# Fitting an antibody Fv to a Blautia HPr protein

How can one binder suit both exposed hydrocarbon and exposed charge? This site on an HPr family phosphocarrier protein from Blautia offers helical leucines, isoleucines and valines alongside lysines and aspartates. Covering nonpolar groups is generally favorable, but taking water away from a charge has a cost unless a partner replaces it.

Target sequence: MTTANKTIKINDIEAAKKLVSAAVRCPFDIDIVSKGKIFIDAKSILGVLSLGIEEPLELKYEGYDENFESIVSSMLS

Starting Fv: VH: QVQLVQSGAEVKKPGASVKVSCKASGYTFTDYSIHWVRQAPGQGLEWMGYISFDGRRTNYHQNFKDRVTMTRDTSISTAYMELSRLRSDDTAVYYCARHDDYDPDEPPFDPWGQGTTVTVSS VL: DIVMSQSPSSLSASVGDRVTITCKSSQSLYLSLVGKSPLAWYQQKPGKSPKLLIYWASNLESGVPDRFSGSGSGTDFTLTISSLQPEDFATYYCQQLLLPITFGQGTKLEIK

All structures and all gains or losses in binding are computed predictions, untested by experiment. Numbering runs sequentially along each chain; binder residues are marked VH or VL, and unmarked residues belong to the target. Each candidate is built on and compared with the current lead, initially the starting Fv.

## VH Tyr102Trp/VL Leu31Met

VH Tyr102 lies against the target's Val20, Val24 and Lys43, and VL Leu31 against Ser50. What happens when they become tryptophan and methionine?

The candidate comes out behind in the prediction. The tryptophan keeps Val24 but trades Val20 and Lys43 for Ser21, while the methionine adds Leu46 and Leu49. The lost ring contacts may outweigh the gains, though this pairing cannot separate the edits.

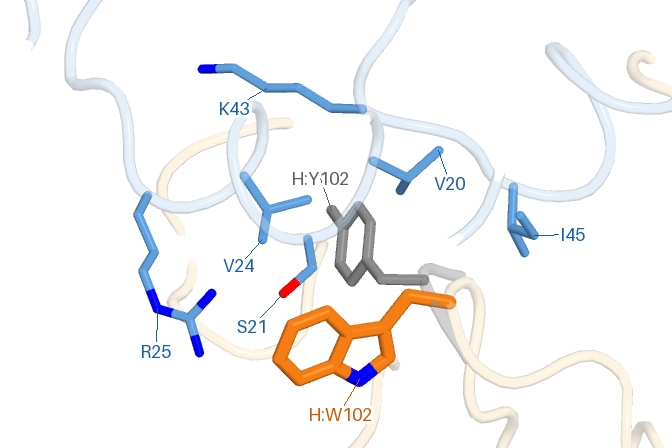
VH Tyr102Trp, with the old side chain gray, the new one orange, and target residues including Val20, Val24 and Lys43 blue. Throughout, dashed lines are the polar contacts of just the one model drawn; the description keeps to bonds found in a majority of the models.

## VL Leu33Glu

Can glutamate replace VL Leu33, which rests against Asp12, Leu49 and Ile53?

The modelled interface deteriorates sharply. No reliable pose emerges, so the new contacts are unknown. A carboxylate would plausibly be unwelcome beside an aspartate and two nonpolar side chains.

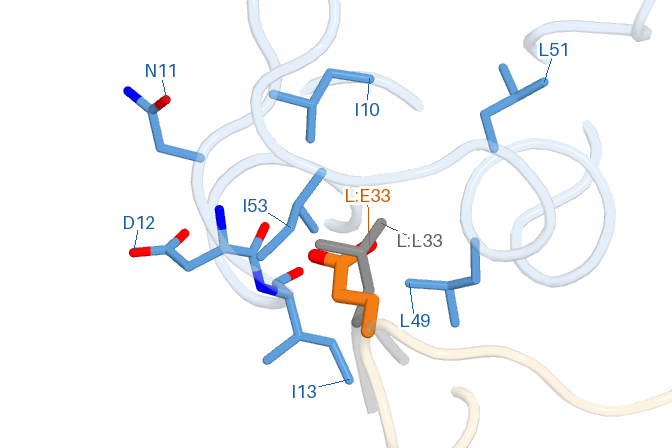
VL Leu33Glu, with target residues including Asp12, Leu49 and Ile53.

## VL Leu98Arg

VL Leu98, in CDR-L3, has no consistent target partner. What does a longer, positively charged arginine do here?

It comes out behind in the prediction. The arginine only grazes Ser50, and neighboring VL Leu97 gains contact with Leu46. Bringing in a charge without a salt bridge may cost more than these contacts return.

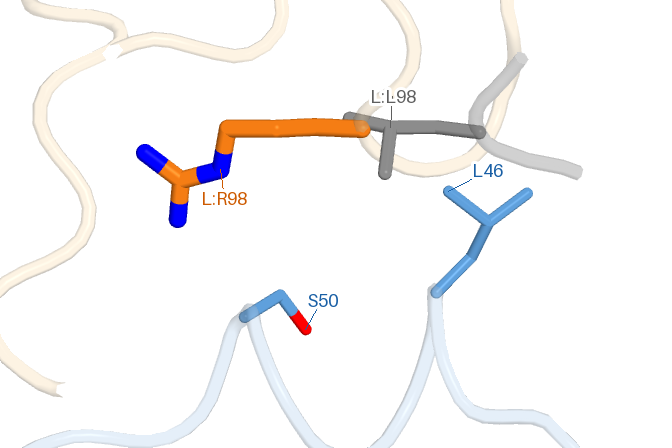
VL Leu98Arg, with target Leu46 and Ser50.

## VH Pro104Ile

In CDR-H3, VH Pro104 meets the helical residues Lys17 and Ile45. How does isoleucine compare?

The modelled interface improves greatly, and this candidate becomes the current lead. Isoleucine keeps both partners and adds Ile13 and Leu49, although VH Arg56 loses its packing against Pro27 and VH Tyr102 leaves Val20. Wider nonpolar coverage or a freer backbone may explain the gain, at least in this version of the loop.

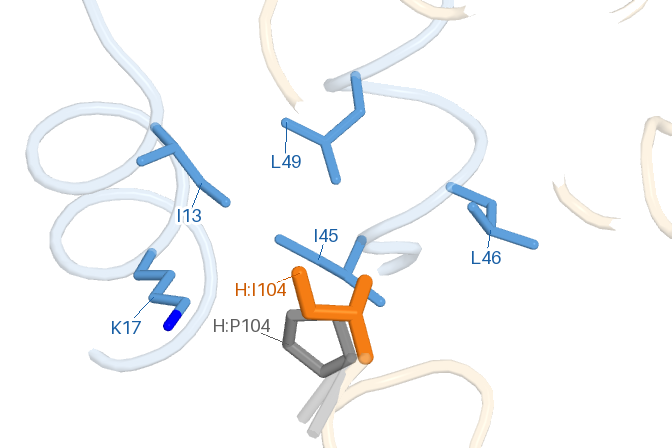
VH Pro104Ile, with target Ile13, Lys17, Ile45, Leu46 and Leu49.

## VH Asp105Tyr

VH Asp105 forms a salt bridge with Lys17. What follows from exchanging its charge for a tyrosine ring?

This candidate falls far behind in the prediction. Tyrosine merely brushes Ile13, and the bridge is gone. Lys43 also loses its contacts with VH Asp54 and VH Tyr102, and Ile45 its backbone hydrogen bond with VH Asp101, suggesting a disturbance that spreads beyond one ion pair.

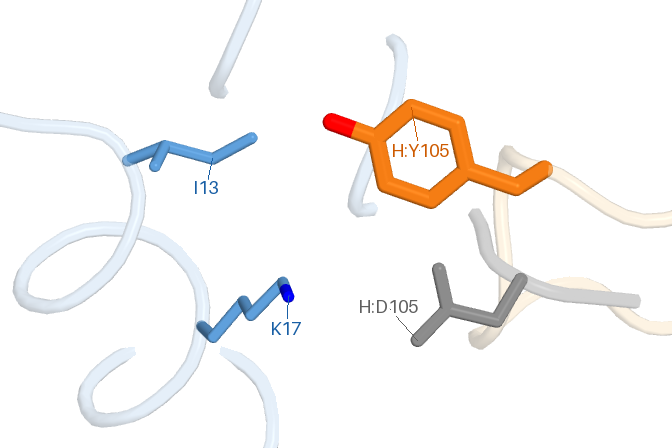
VH Asp105Tyr, with target Ile13 and Lys17.

## VH Tyr102Trp

In the current lead, VH Tyr102 contacts Val24 and Lys43. How does tryptophan fare as a single edit?

The modelled interface deteriorates. The larger ring retains only Val24, and VL Pro38 parts from Leu46. Both tryptophan candidates lose the ring's Lys43 contact, so tyrosine's shape probably fits this space better.

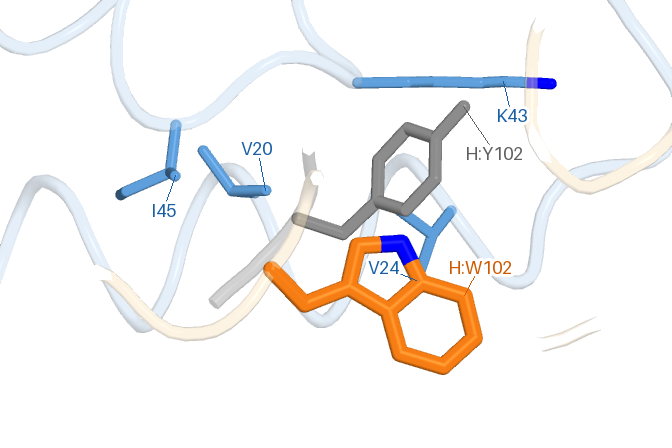
VH Tyr102Trp, with target Val20, Val24, Lys43 and Ile45.

## VH Phe53Asn

From CDR-H2, VH Phe53 also leans on Val24 and Lys43. What if it becomes a small, polar asparagine?

The edit comes out behind in the prediction. Asparagine finds no lasting contact, and the salt bridge from VH Asp54 to Lys43 disappears. The ring likely both covers the valine and helps position the lysine.

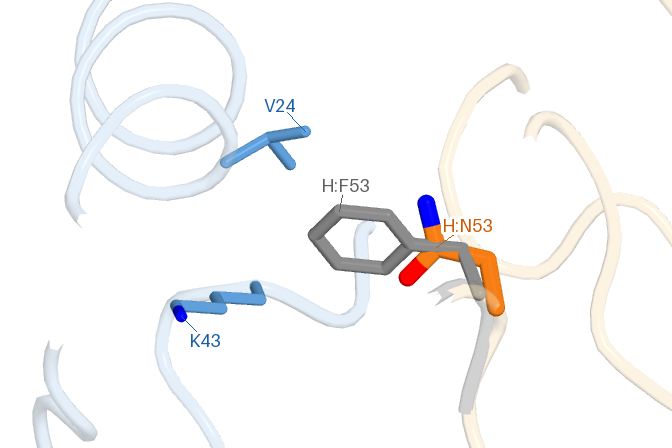
VH Phe53Asn, with target Val24 and Lys43.

## VH Asp105Tyr/VL Leu31Ser

VH Asp105 pairs with Lys17, while VL Leu31 touches Leu49 and Ser50. What do tyrosine and serine, respectively, do together?

The modelled interface deteriorates severely. Serine hydrogen-bonds to the Leu49 backbone, but tyrosine only skims Ile13 and Lys17. Packing shifts too: VL Leu33 and VL Val34 lose Leu49, VL Trp56 gains it, and Leu46 picks up new partners. The tyrosine edit is very damaging alone and could account for the result, leaving serine's effect unknown.

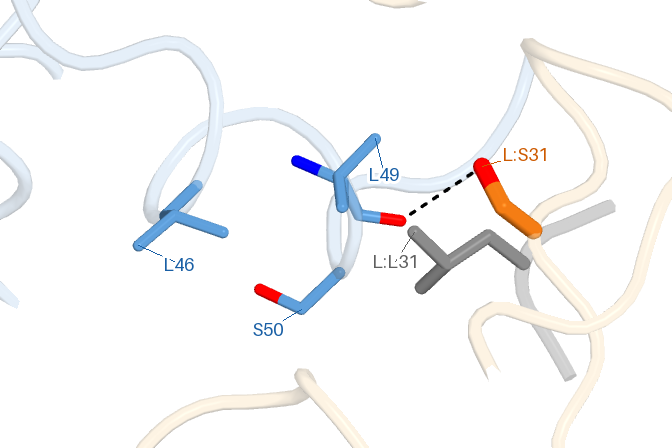
VL Leu31Ser, with target Leu46, Leu49 and Ser50.

## VH Arg57Ser

VH Arg57 makes salt bridges with Asp29, Asp31 and Asp41. How does a short, neutral serine perform in its place?

It comes out far behind in the prediction. Serine scarcely reaches Asp29 and Asp41, and packing elsewhere on Lys43 and Leu46 is lost. This acidic cluster appears to need arginine's reach and positive charge.

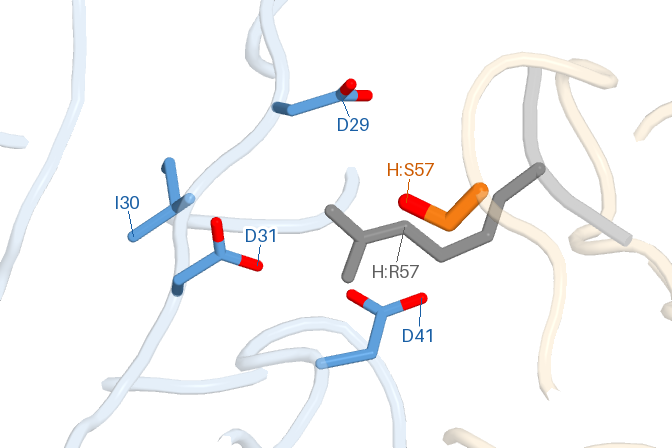
VH Arg57Ser, with target Asp29, Ile30, Asp31 and Asp41.

## VH Arg56Ser/Asp101Phe

VH Arg56 hydrogen-bonds to the Pro27 backbone and pairs with Asp29, but sits near the like-charged Lys43. VH Asp101 bonds backbone to backbone with Ile45. What comes of serine at the first position and phenylalanine at the second?

The modelled interface deteriorates greatly. Serine makes only glancing contact with Asp29 and Lys43; phenylalanine keeps the backbone bond and meets Ser44. Other packing on Lys17, Lys43 and Leu46 drops away. Losing arginine's polar bonds is a plausible cause, but neither edit is tested alone.

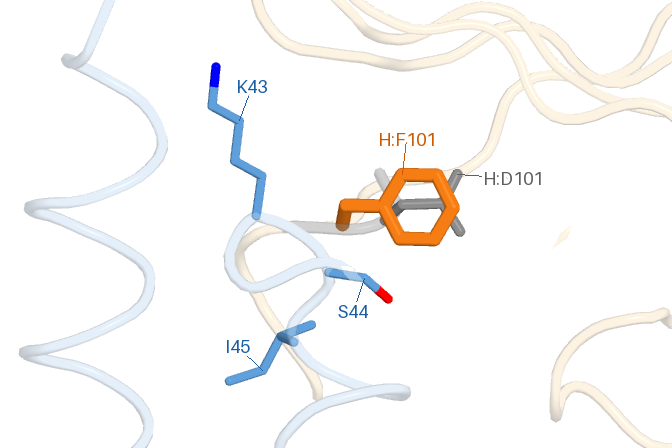
VH Asp101Phe, with target Lys43, Ser44 and Ile45.

## VH His99Arg

VH His99, early in CDR-H3, makes no regular contact with the target. Does arginine change anything?

The candidate comes out ahead in the prediction and becomes the current lead. Arginine just brushes Leu46, while VH Ile104 loses contact with Ile45. These contacts do not explain the gain.

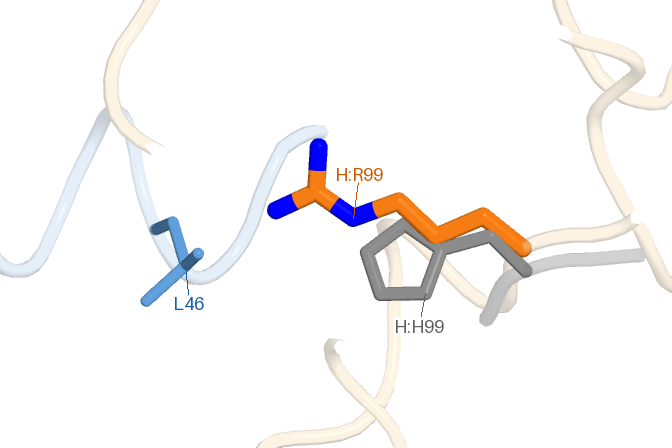
VH His99Arg, with target Leu46.

## VH Asp54Asn

VH Asp54 forms a salt bridge with Lys43. Can asparagine, similar in shape but uncharged, stand in?

The prediction puts it far behind. Asparagine holds no stable contact, and VH Ile104 loses Ile13. Since size hardly changes, the missing negative charge is the likely cause.

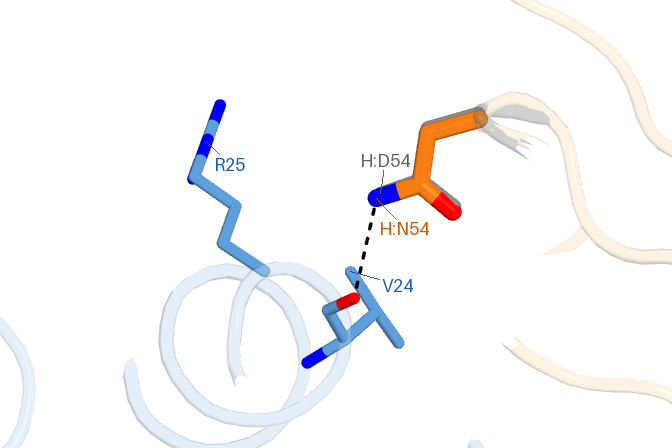
VH Asp54Asn, with the old binder laid onto the new pose and target Val24 and Arg25 drawn.

## VH Asp100Gln/Pro108Gly

Neither VH Asp100 nor VH Pro108 consistently touches the target. What happens when CDR-H3 takes glutamine and glycine there?

The modelled interface improves, and both edits join the current lead. Neither new residue gains a steady partner, and VH Tyr102 loses Lys43, so contacts offer no explanation. Altered loop charge or flexibility might contribute, but the credit cannot be divided.

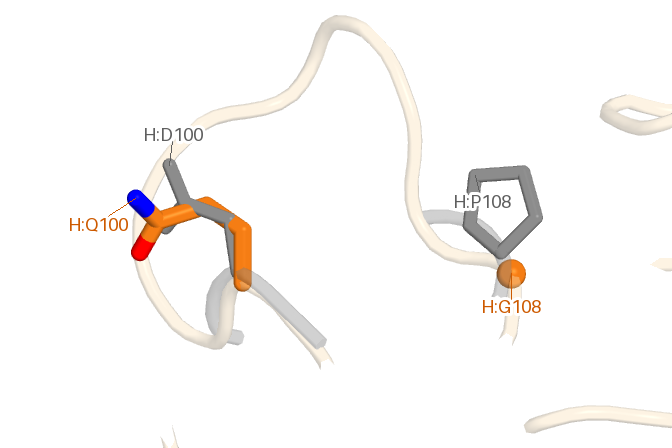
VH Asp100Gln/Pro108Gly, with no target residue close enough to draw.

## VL Ser32Glu

VL Ser32, in CDR-L1, lightly touches Ile53. How does glutamate fare at this position?

It comes out about level in the prediction and is not kept. Glutamate makes fuller contact with Ile53, a gain perhaps offset by placing charge near hydrocarbon.

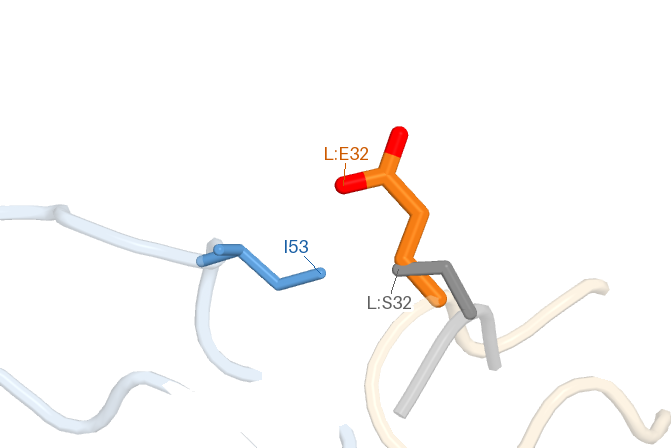
VL Ser32Glu, with target Ile53.

## VH Asp101Pro/VL Leu97Ile

VH Asp101 hydrogen-bonds to Ile45 through the backbone, and VL Leu97 grazes Leu46. What do proline and isoleucine, respectively, bring?

The modelled interface is essentially unchanged, so the current lead stays. The backbone bond survives, presumably through proline's carbonyl, since it has no amide hydrogen. Isoleucine settles against Leu46 as VL Pro38 leaves it, and VL Trp56 gains Leu49; these shifts may balance out.

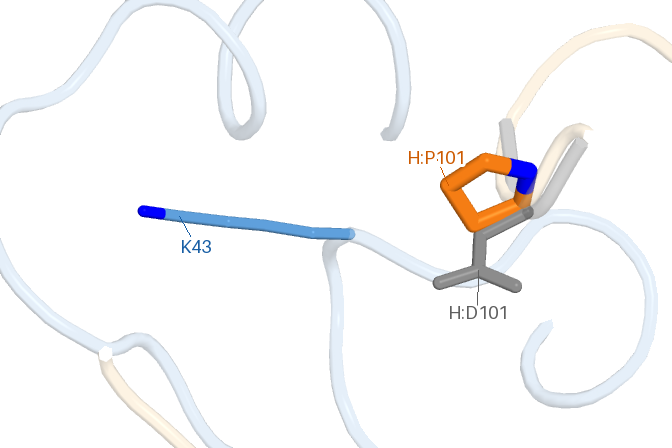
VH Asp101Pro, with target Lys43.

## VH Ile104Pro

VH Ile104 now contacts Ile13, Lys17, Ile45 and Leu49. What happens if the original proline returns?

The candidate finishes roughly even in the prediction, and isoleucine is retained. Proline touches only Lys17 and Ile45, but VL Ser32 gains packing against Ile53 and VL Leu33 against Leu51. These contacts may compensate, or the intervening CDR-H3 edits may have reduced isoleucine's advantage.

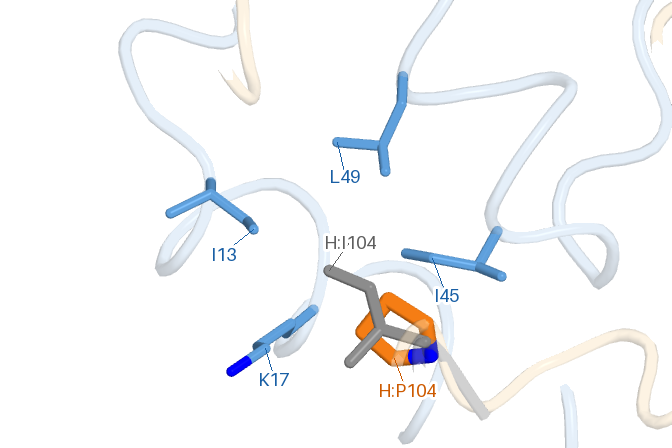
VH Ile104Pro, with target Ile13, Lys17, Ile45 and Leu49.

## VH His99Arg/Asp100Gln/Pro104Ile/Pro108Gly

The best design overall carries these four CDR-H3 edits and an unchanged VL. It comes out far ahead of the starting Fv in the prediction, with a confidently modelled interface.

Final Fv: VH: QVQLVQSGAEVKKPGASVKVSCKASGYTFTDYSIHWVRQAPGQGLEWMGYISFDGRRTNYHQNFKDRVTMTRDTSISTAYMELSRLRSDDTAVYYCARRQDYDIDEPGFDPWGQGTTVTVSS VL: DIVMSQSPSSLSASVGDRVTITCKSSQSLYLSLVGKSPLAWYQQKPGKSPKLLIYWASNLESGVPDRFSGSGSGTDFTLTISSLQPEDFATYYCQQLLLPITFGQGTKLEIK

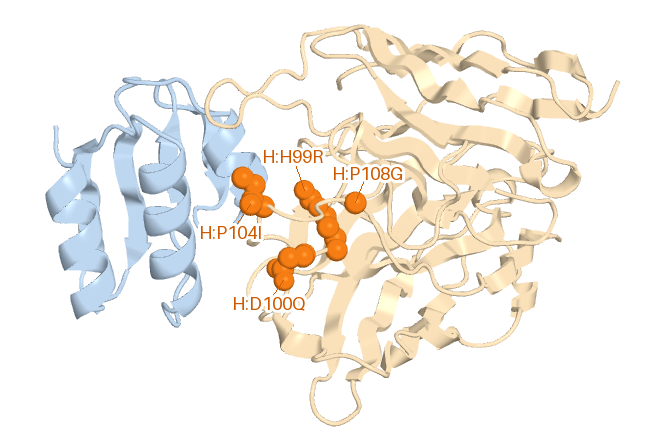
The whole final complex, with the target pale blue, the binder pale orange, and side chains that differ from the start as orange spheres.

## What this target wants from a binder

The predictions favor matched charges: arginine at VH 57 for Asp29, Asp31 and Asp41, and aspartate at VH 54 for Lys43. VH Arg56 may help, though its evidence comes from a paired edit. Aspartate is strongly preferred to tyrosine at VH 105, although its Lys17 bridge is not among the final contacts.

They also favor fitted nonpolar cover. VH Phe53 and VH Tyr102 lie on Val24, while VL Leu31, VL Leu33 and VL Val34 surround Leu49, and VL Pro38 and VL Trp56 meet Leu46. Isoleucine at VH 104 extends this cover, with a benefit that depends on the surrounding sequence. VH 101 supplies a backbone bond to Ile45 that several residue types can make. Arginine at VH 99 and the glutamine and glycine pair at VH 100 and 108 are favored despite little direct contact.

For predicted binding, avoid neutralizing the salt-bridging residues, replacing VH Phe53 with a small polar residue, enlarging VH Tyr102 to tryptophan, or putting glutamate at VL 33 or arginine at VL 98.